Student: The target is pyridoxamine 5'-phosphate oxidase N-terminal domain-containing protein.

Target sequence: MLDPDVRRVLDGTSIAHLATALPDGSPHTVPLWIGTHGDQIVFLTGPGSRKARNLRRDPRLALSIAPADNPFEPVVVRGRVVEWLDGDAAWEIIDQLCTKYTGAPYPRDEERVVAVIEPERQTVGVG

Starting minibinder: GLSPEEELAAARAELMAIISKPEPDKYLQISAVQNFWRALRAVYPDAEEILSDDNFEYLAILLSTSNPEERIEIIERLEKLVRQ

Predicted complex (target, then binder):
């Protein structure tokens, strides 16, 4: 279940930073659009991206978000990918994410998938 | 048909026309960036770390929060990195 303050930040338009594990176990981090779907966390990616390959091998991840409208309420989540969506189910979420950040649906020029994340630890605020 | 380099030049011209506007159509902007990204990958297949899906998504974010002069500079800096 998502903490209400965590949900509010995830549903906003702040950039999330995703941490994943490379094949040798070293950390990899990238910025991305983030959102919620029910009590789970979602993001879109190309299916061949570095983060997608990392997460298919080791589904554990961390997210960090420092909201622009309240920089004293950073959100940190640890969790894991529990499902990958493609097709119409994925594109519904992809369009919602893109519209949230840009005001427009996502162009269908290339394949995209959605990672579905189960949160395991949630932290709000400094420290 | 067009060569990869000619397709890149066309995609670039379309992108520049869109991103130079004060308030570009957001769907046209992200579509033009996707076309440009694809054209860059066709010309520079060895630049895969720079031209990753992760970096595309970040570029889309940067362009959506930038003014026209910044958007042009961002694209030009990307081109310099890819051509190294």
């Amino acid at each position: 279940m998502l903490d209400p303050d965590v949900r509010r930040v995830l549903d906003g338009t702040s950039i999330a930073h995703l941490a994943t594990a490379l094949p040798d176990g070293s950390p990899h981090t990238v910025p991305l659009w983030i959102g919620t779907h029910g009590d789970q966390i979602v993001f879109l990616t190309g299916p061949g991206s570095r983060k997608a390959r990392n997460l298919r091998r080791d589904p554990r991840l961390a997210l960090s978000i420092a909201p622009a409208d309240n920089p004293f309420e950073p959100v940190v989540v640890r969790g894991r990918v529990v499902e990958w969506l493609d097709g119409d189910a994925a594109w519904e979420i992809i369009d919602q994410l893109c519209t949230k950040y840009t005001g427009a649906p996502y162009p269908r020029d290339e394949e995209r998938v959605v990672a579905v994340i189960e949160p395991e630890r949630q932290t709000v605020g400094v420290g | 048909g067009l060569s990869p380099e000619e397709e890149l030049a066309a995609a670039r011209a379309e992108l520049m026309a869109i991103i130079s506007k004060p308030e570009p159509d957001k769907y046209l902007q992200i579509s033009a960036v996707q076309n440009f990204w694809r054209a860059l990958r066709a010309v520079y297949p060895d630049a895969e770390e720079i031209l990753s899906d992760d970096n595309f998504e970040y570029l889309a974010i940067l362009l959506s929060t930038s003014n026209p002069e910044e958007r042009i500079e961002i694209i030009e800096r990307l081109e310099k990195l890819v051509r190294q």

All structures and outcomes here are computed rather than measured, and real binding may differ.

The binder's F56 grazes the target's Y106 and R112. Is F56Y a predicted gain or loss for binding?

Tutor: Seemingly neither, so the start remains the working design. Y56 rests against target R112, to no evident benefit.

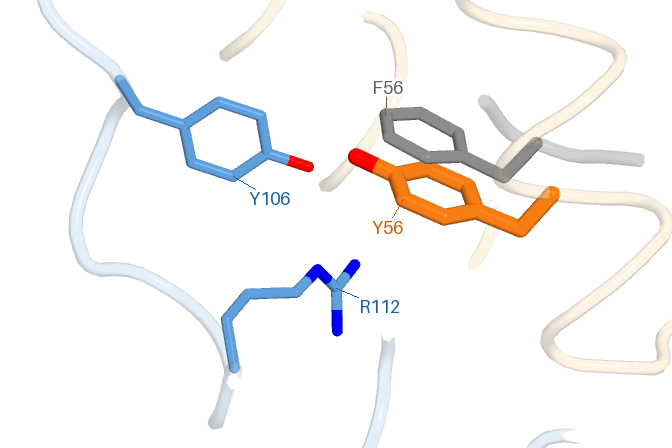
F56Y by target Y106 and R112, with the old side chain gray, the new orange and target residues blue. The close-ups each come from a single predicted structure, whose polar contacts are dashed; the text goes by what most predictions agree on, which may be fewer bonds.

Student: Binder D53 lies against target G46 and S49, near the like-charged E110; binder T65 has no lasting contact. What would D53E+T65Q do?

Tutor: Predicted binding improves, and both substitutions stay. E53 hydrogen-bonds to target T45 and the G46 backbone and forms a salt bridge with K51. Q65 makes no steady contact, so the longer acid's reach may matter, though neither substitution is tested alone.

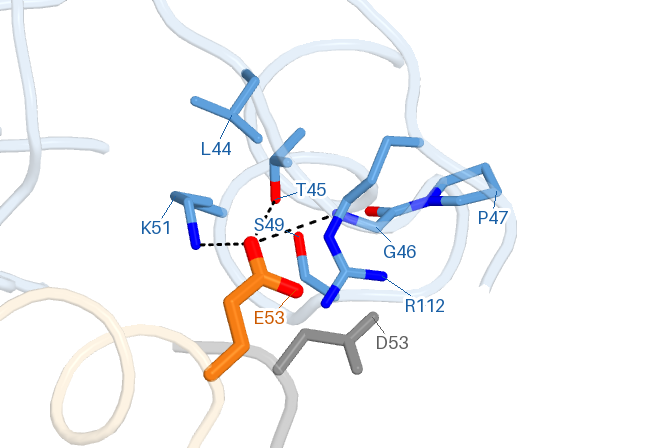
D53E by target T45, G46, S49 and K51.

Student: Binder S31 brushes target P107, and binder A60 brushes target W33 and T102. What's the expected effect of S31K+A60Q?

Tutor: Strongly positive; this becomes the working design. The binder shifts, K31 meets target P107 and pairs with D109, and Q60 grazes target Y106. Complementary charge plausibly contributes.

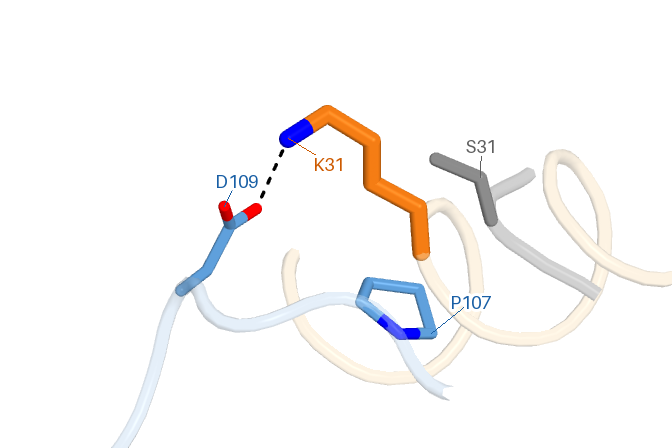
S31K by target P107 and D109.

Student: Binder I61 nestles against target I15, L32 and W33, while binder F56 remains peripheral. Would F56V+I61F beat the working design?

Tutor: Probably not; it is predicted to fall short. F61 keeps target I15 but trades L32 and W33 for Y101, and V56 skims target R112. The ring may fit this hydrophobic patch poorly.

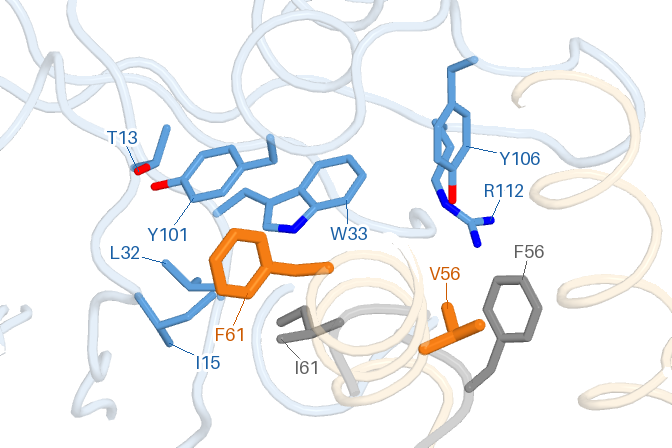
F56V+I61F by target I15, L32, W33, Y101 and R112.

Student: Binder K31 and D54 form salt bridges with target D109 and K51, respectively. Is K31Q+D54L a gain or a loss?

Tutor: A large predicted loss. Q31 hydrogen-bonds to target D109, but L54 has no stable contact. Giving up both charge pairs is the likely cost.

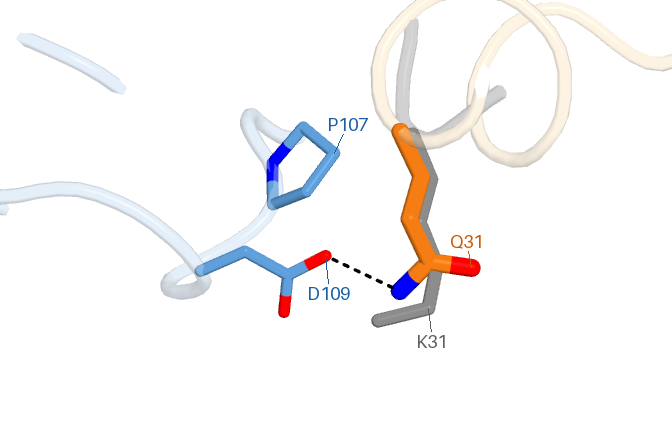
K31Q by target P107 and D109.

Student: Binder Y27 lies on target P105 and P107, the latter shared with binder K31. Suppose Y27M+K31V were introduced?

Tutor: Modelled binding would weaken sharply. The proline contacts survive, but valine cannot pair with target D109, and binder E53 sits near the like-charged target E110. Electrostatics may be responsible.

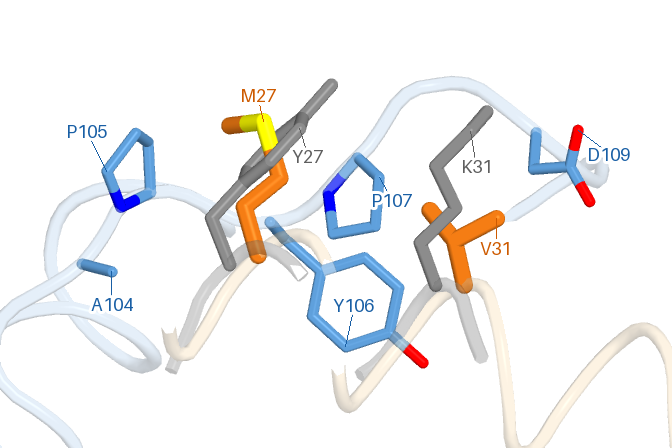
Y27M+K31V by target P105, P107 and D109.

Student: What's the effect of Y27F alone, against those same prolines?

Tutor: Neutral, by prediction, so Y27 stays. F27 holds both prolines and adds target Y106, suggesting the hydroxyl is dispensable.

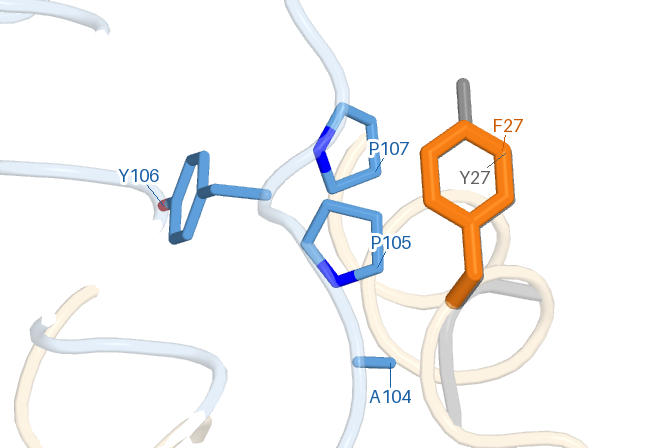
Y27F by target P105, Y106 and P107.

Student: Would K31S, reverting the lysine paired with target D109, beat the working design?

Tutor: Probably not; computed binding falls. S31 touches target P107 and hydrogen-bonds to D109, but the salt bridge is gone. This candidate isolates the lysine, whose charge apparently helps.

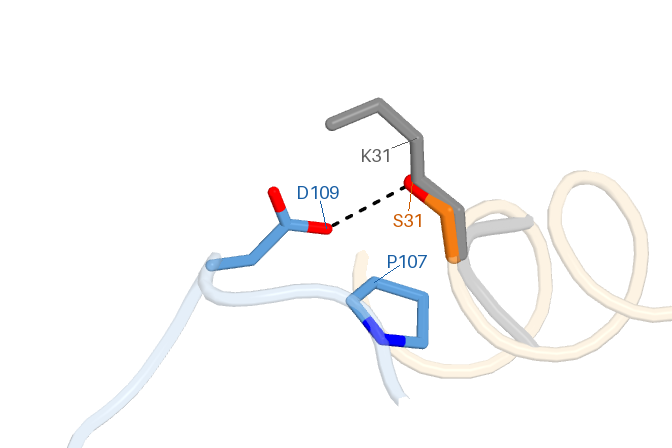
K31S by target P107 and D109.

Student: Binder S64 scarcely reaches target W33 and T102. Is S64N a gain or a loss?

Tutor: A predicted gain, and it joins the working design. N64 leans on target T102 and hydrogen-bonds to the Y101 backbone. The longer amide probably spans a gap that serine cannot.

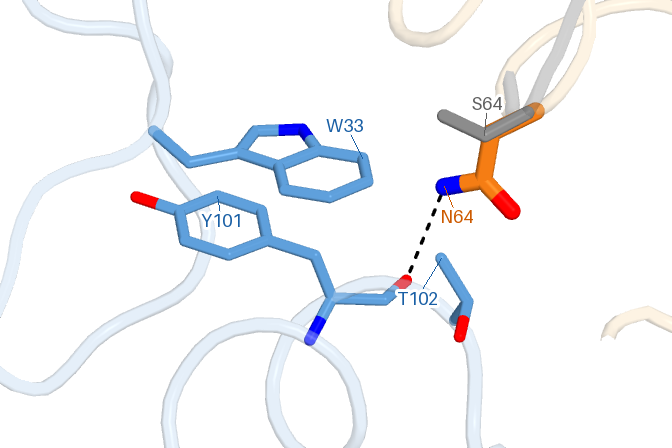
S64N by target W33, Y101 and T102.

Student: Binder Q34 skims the target loop around P107, and binder I61 occupies the target's I15, L32 and W33 patch. What would happen with Q34V+I61W?

Tutor: Binding is expected to weaken greatly. V34 meets target D109 and E110, while W61 trades target L32 for Y101. A nonpolar group beside acids, an oversized ring, or both could be at fault.

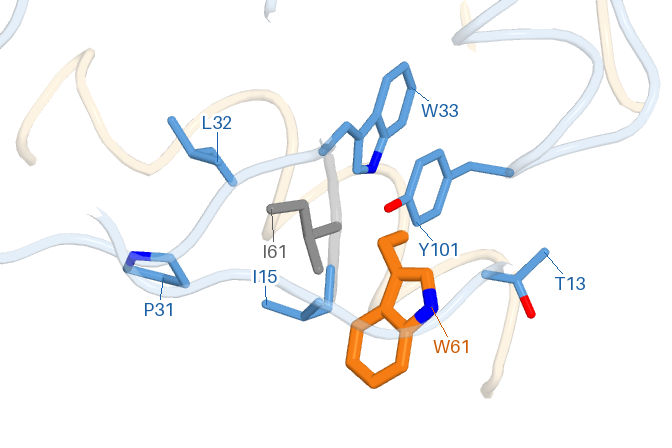
I61W by target I15, L32, W33 and Y101.

Student: What's the effect of Y27F+I61V, at the target's prolines and that same patch?

Tutor: Neutral in the prediction, so neither is kept. The binder repositions: F27 adds target A104, V61 touches target I15 and Y101, and binder K31 loses its salt bridge. New contacts may compensate, including a hydrogen bond from binder Q34 to the target's P107 backbone.

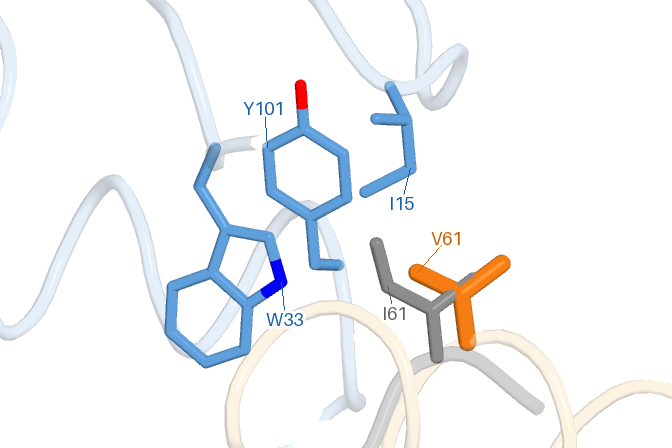
I61V by target I15, W33 and Y101, with the old binder laid onto the new pose.

Student: Binder I30 sits against target Y106 and P107; binder E53 now touches target G46 and S49 and pairs with R112. Would I30E+E53D beat the working design?

Tutor: Probably not; it is predicted to fall far short. E30 keeps only target P107, D53 keeps only target S49, and binder N64 loses its hydrogen bond. Charge likely suits the nonpolar loop surface poorly, and aspartate seems too short.

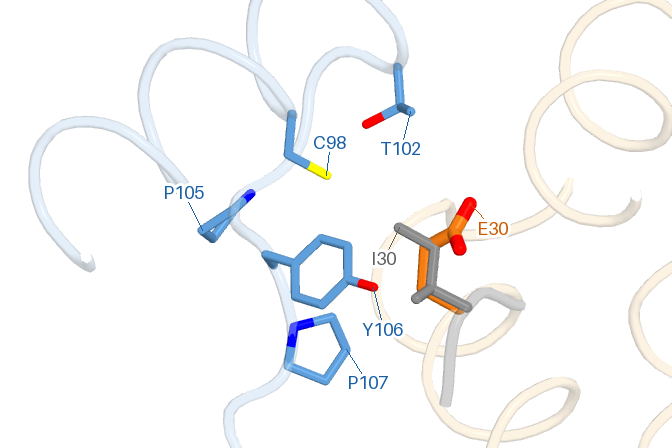
I30E by target T102, Y106 and P107.

Student: E53Q+F56Y changes that same acid and the ring grazing target Y106 and R112. Gain or loss?

Tutor: Seemingly a loss in predicted binding. Q53 retains target G46 and S49 without the salt bridge, and Y56 makes only glancing contact. Since F56Y alone is neutral in an earlier candidate, the missing charge is the likelier cause.

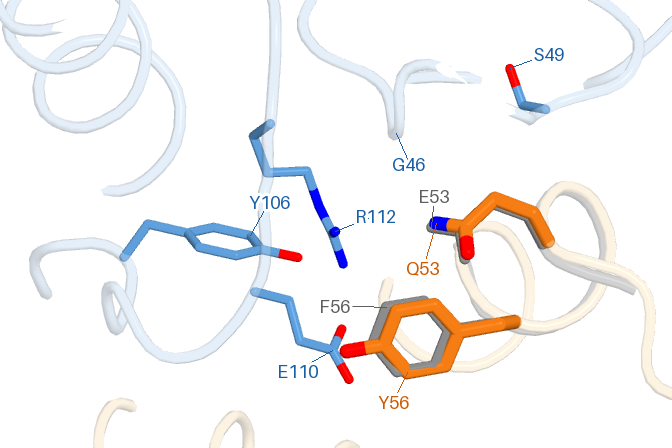
E53Q+F56Y by target G46, S49, Y106 and R112.

Student: Binder E49 sits in a loop with no persistent target contact. Suppose E49D were introduced?

Tutor: Little change is expected, and E49 stays. D49 doesn't engage the target either, which presumably explains it.

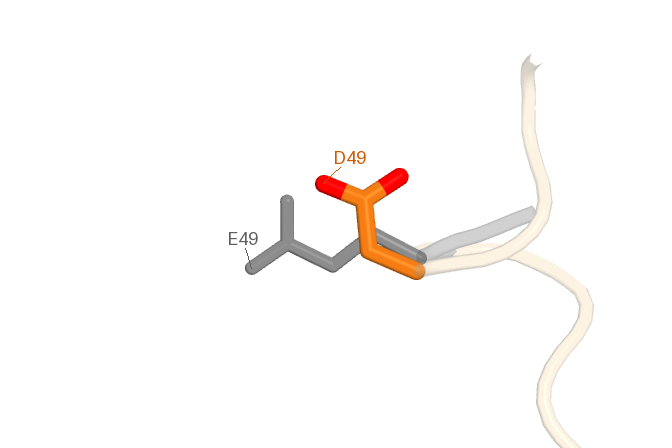
E49D, with no target residue near enough to draw.

Student: Binder Y58 rests on target P31, and binder F56 still skirts target Y106 and R112. What's the effect of F56N+Y58K?

Tutor: Neutral as modelled, so the working design stands. K58 still lies on target P31, perhaps through its hydrocarbon stem, and N56 brushes target R112. Neither ring seems essential.

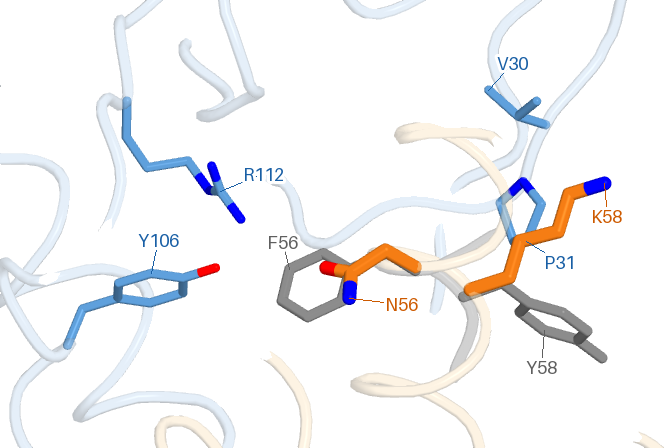
F56N+Y58K by target V30, P31, Y106 and R112.

Student: Binder D54 touches target V30, hydrogen-bonds to the R50 backbone and pairs with K51. Would D54N beat the working design?

Tutor: Probably not; predicted binding drops. N54 keeps target V30 and hydrogen-bonds to the P31 backbone, but loses R50 and K51. With size nearly unchanged, charge appears to be what matters.

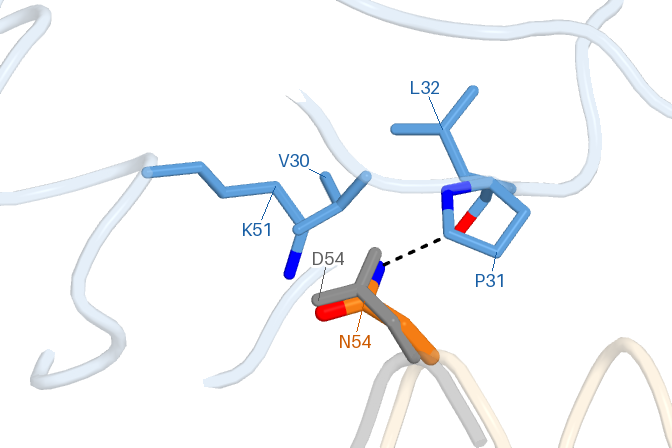
D54N by target V30, P31 and K51, with the old binder laid onto the new pose.

Student: Which design comes out best overall?

Tutor: The one carrying S31K+D53E+A60Q+S64N+T65Q. It is predicted to bind far better than the start, with a confidently modelled interface.

Final sequence: GLSPEEELAAARAELMAIISKPEPDKYLQIKAVQNFWRALRAVYPDAEEILSEDNFEYLQILLNQSNPEERIEIIERLEKLVRQ

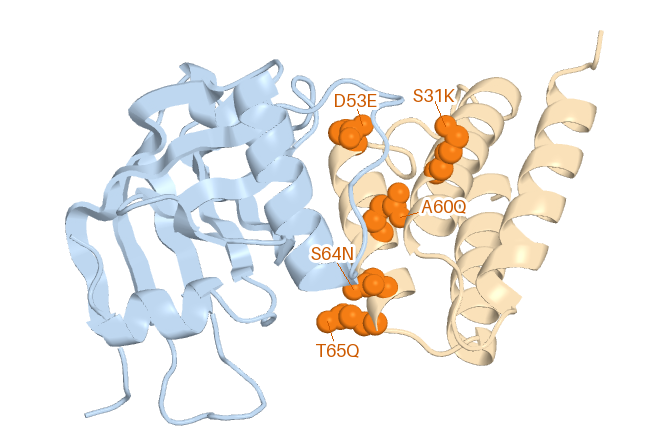
The final complex, with the target pale blue, the binder pale orange and side chains that differ from the start as orange spheres.

Student: What does this target want from a binder?

Tutor: The predictions favor matched charges around well-fitted nonpolar contacts. On the binder's third helix, that means glutamate at 53 for target R112 and aspartate at 54 for target K51, with the unvaried E57 pairing with both. Isoleucine at 61 suits the target's I15, L32 and W33, and asparagine at 64 reaches its Y101 backbone.

On the second helix, they favor an aromatic ring at 27 and a hydrophobic side chain at 30 against the target's P105 to P107 stretch, plus lysine at 31 for target D109. The unvaried R38 pairs with target E110.

Binder positions 49, 56 and 58 look tolerant. The predictions discourage removing the charge at 31, 53 or 54 and, judging only from paired substitutions, shortening 53, putting an acid at 30 or placing a bulky ring at 61.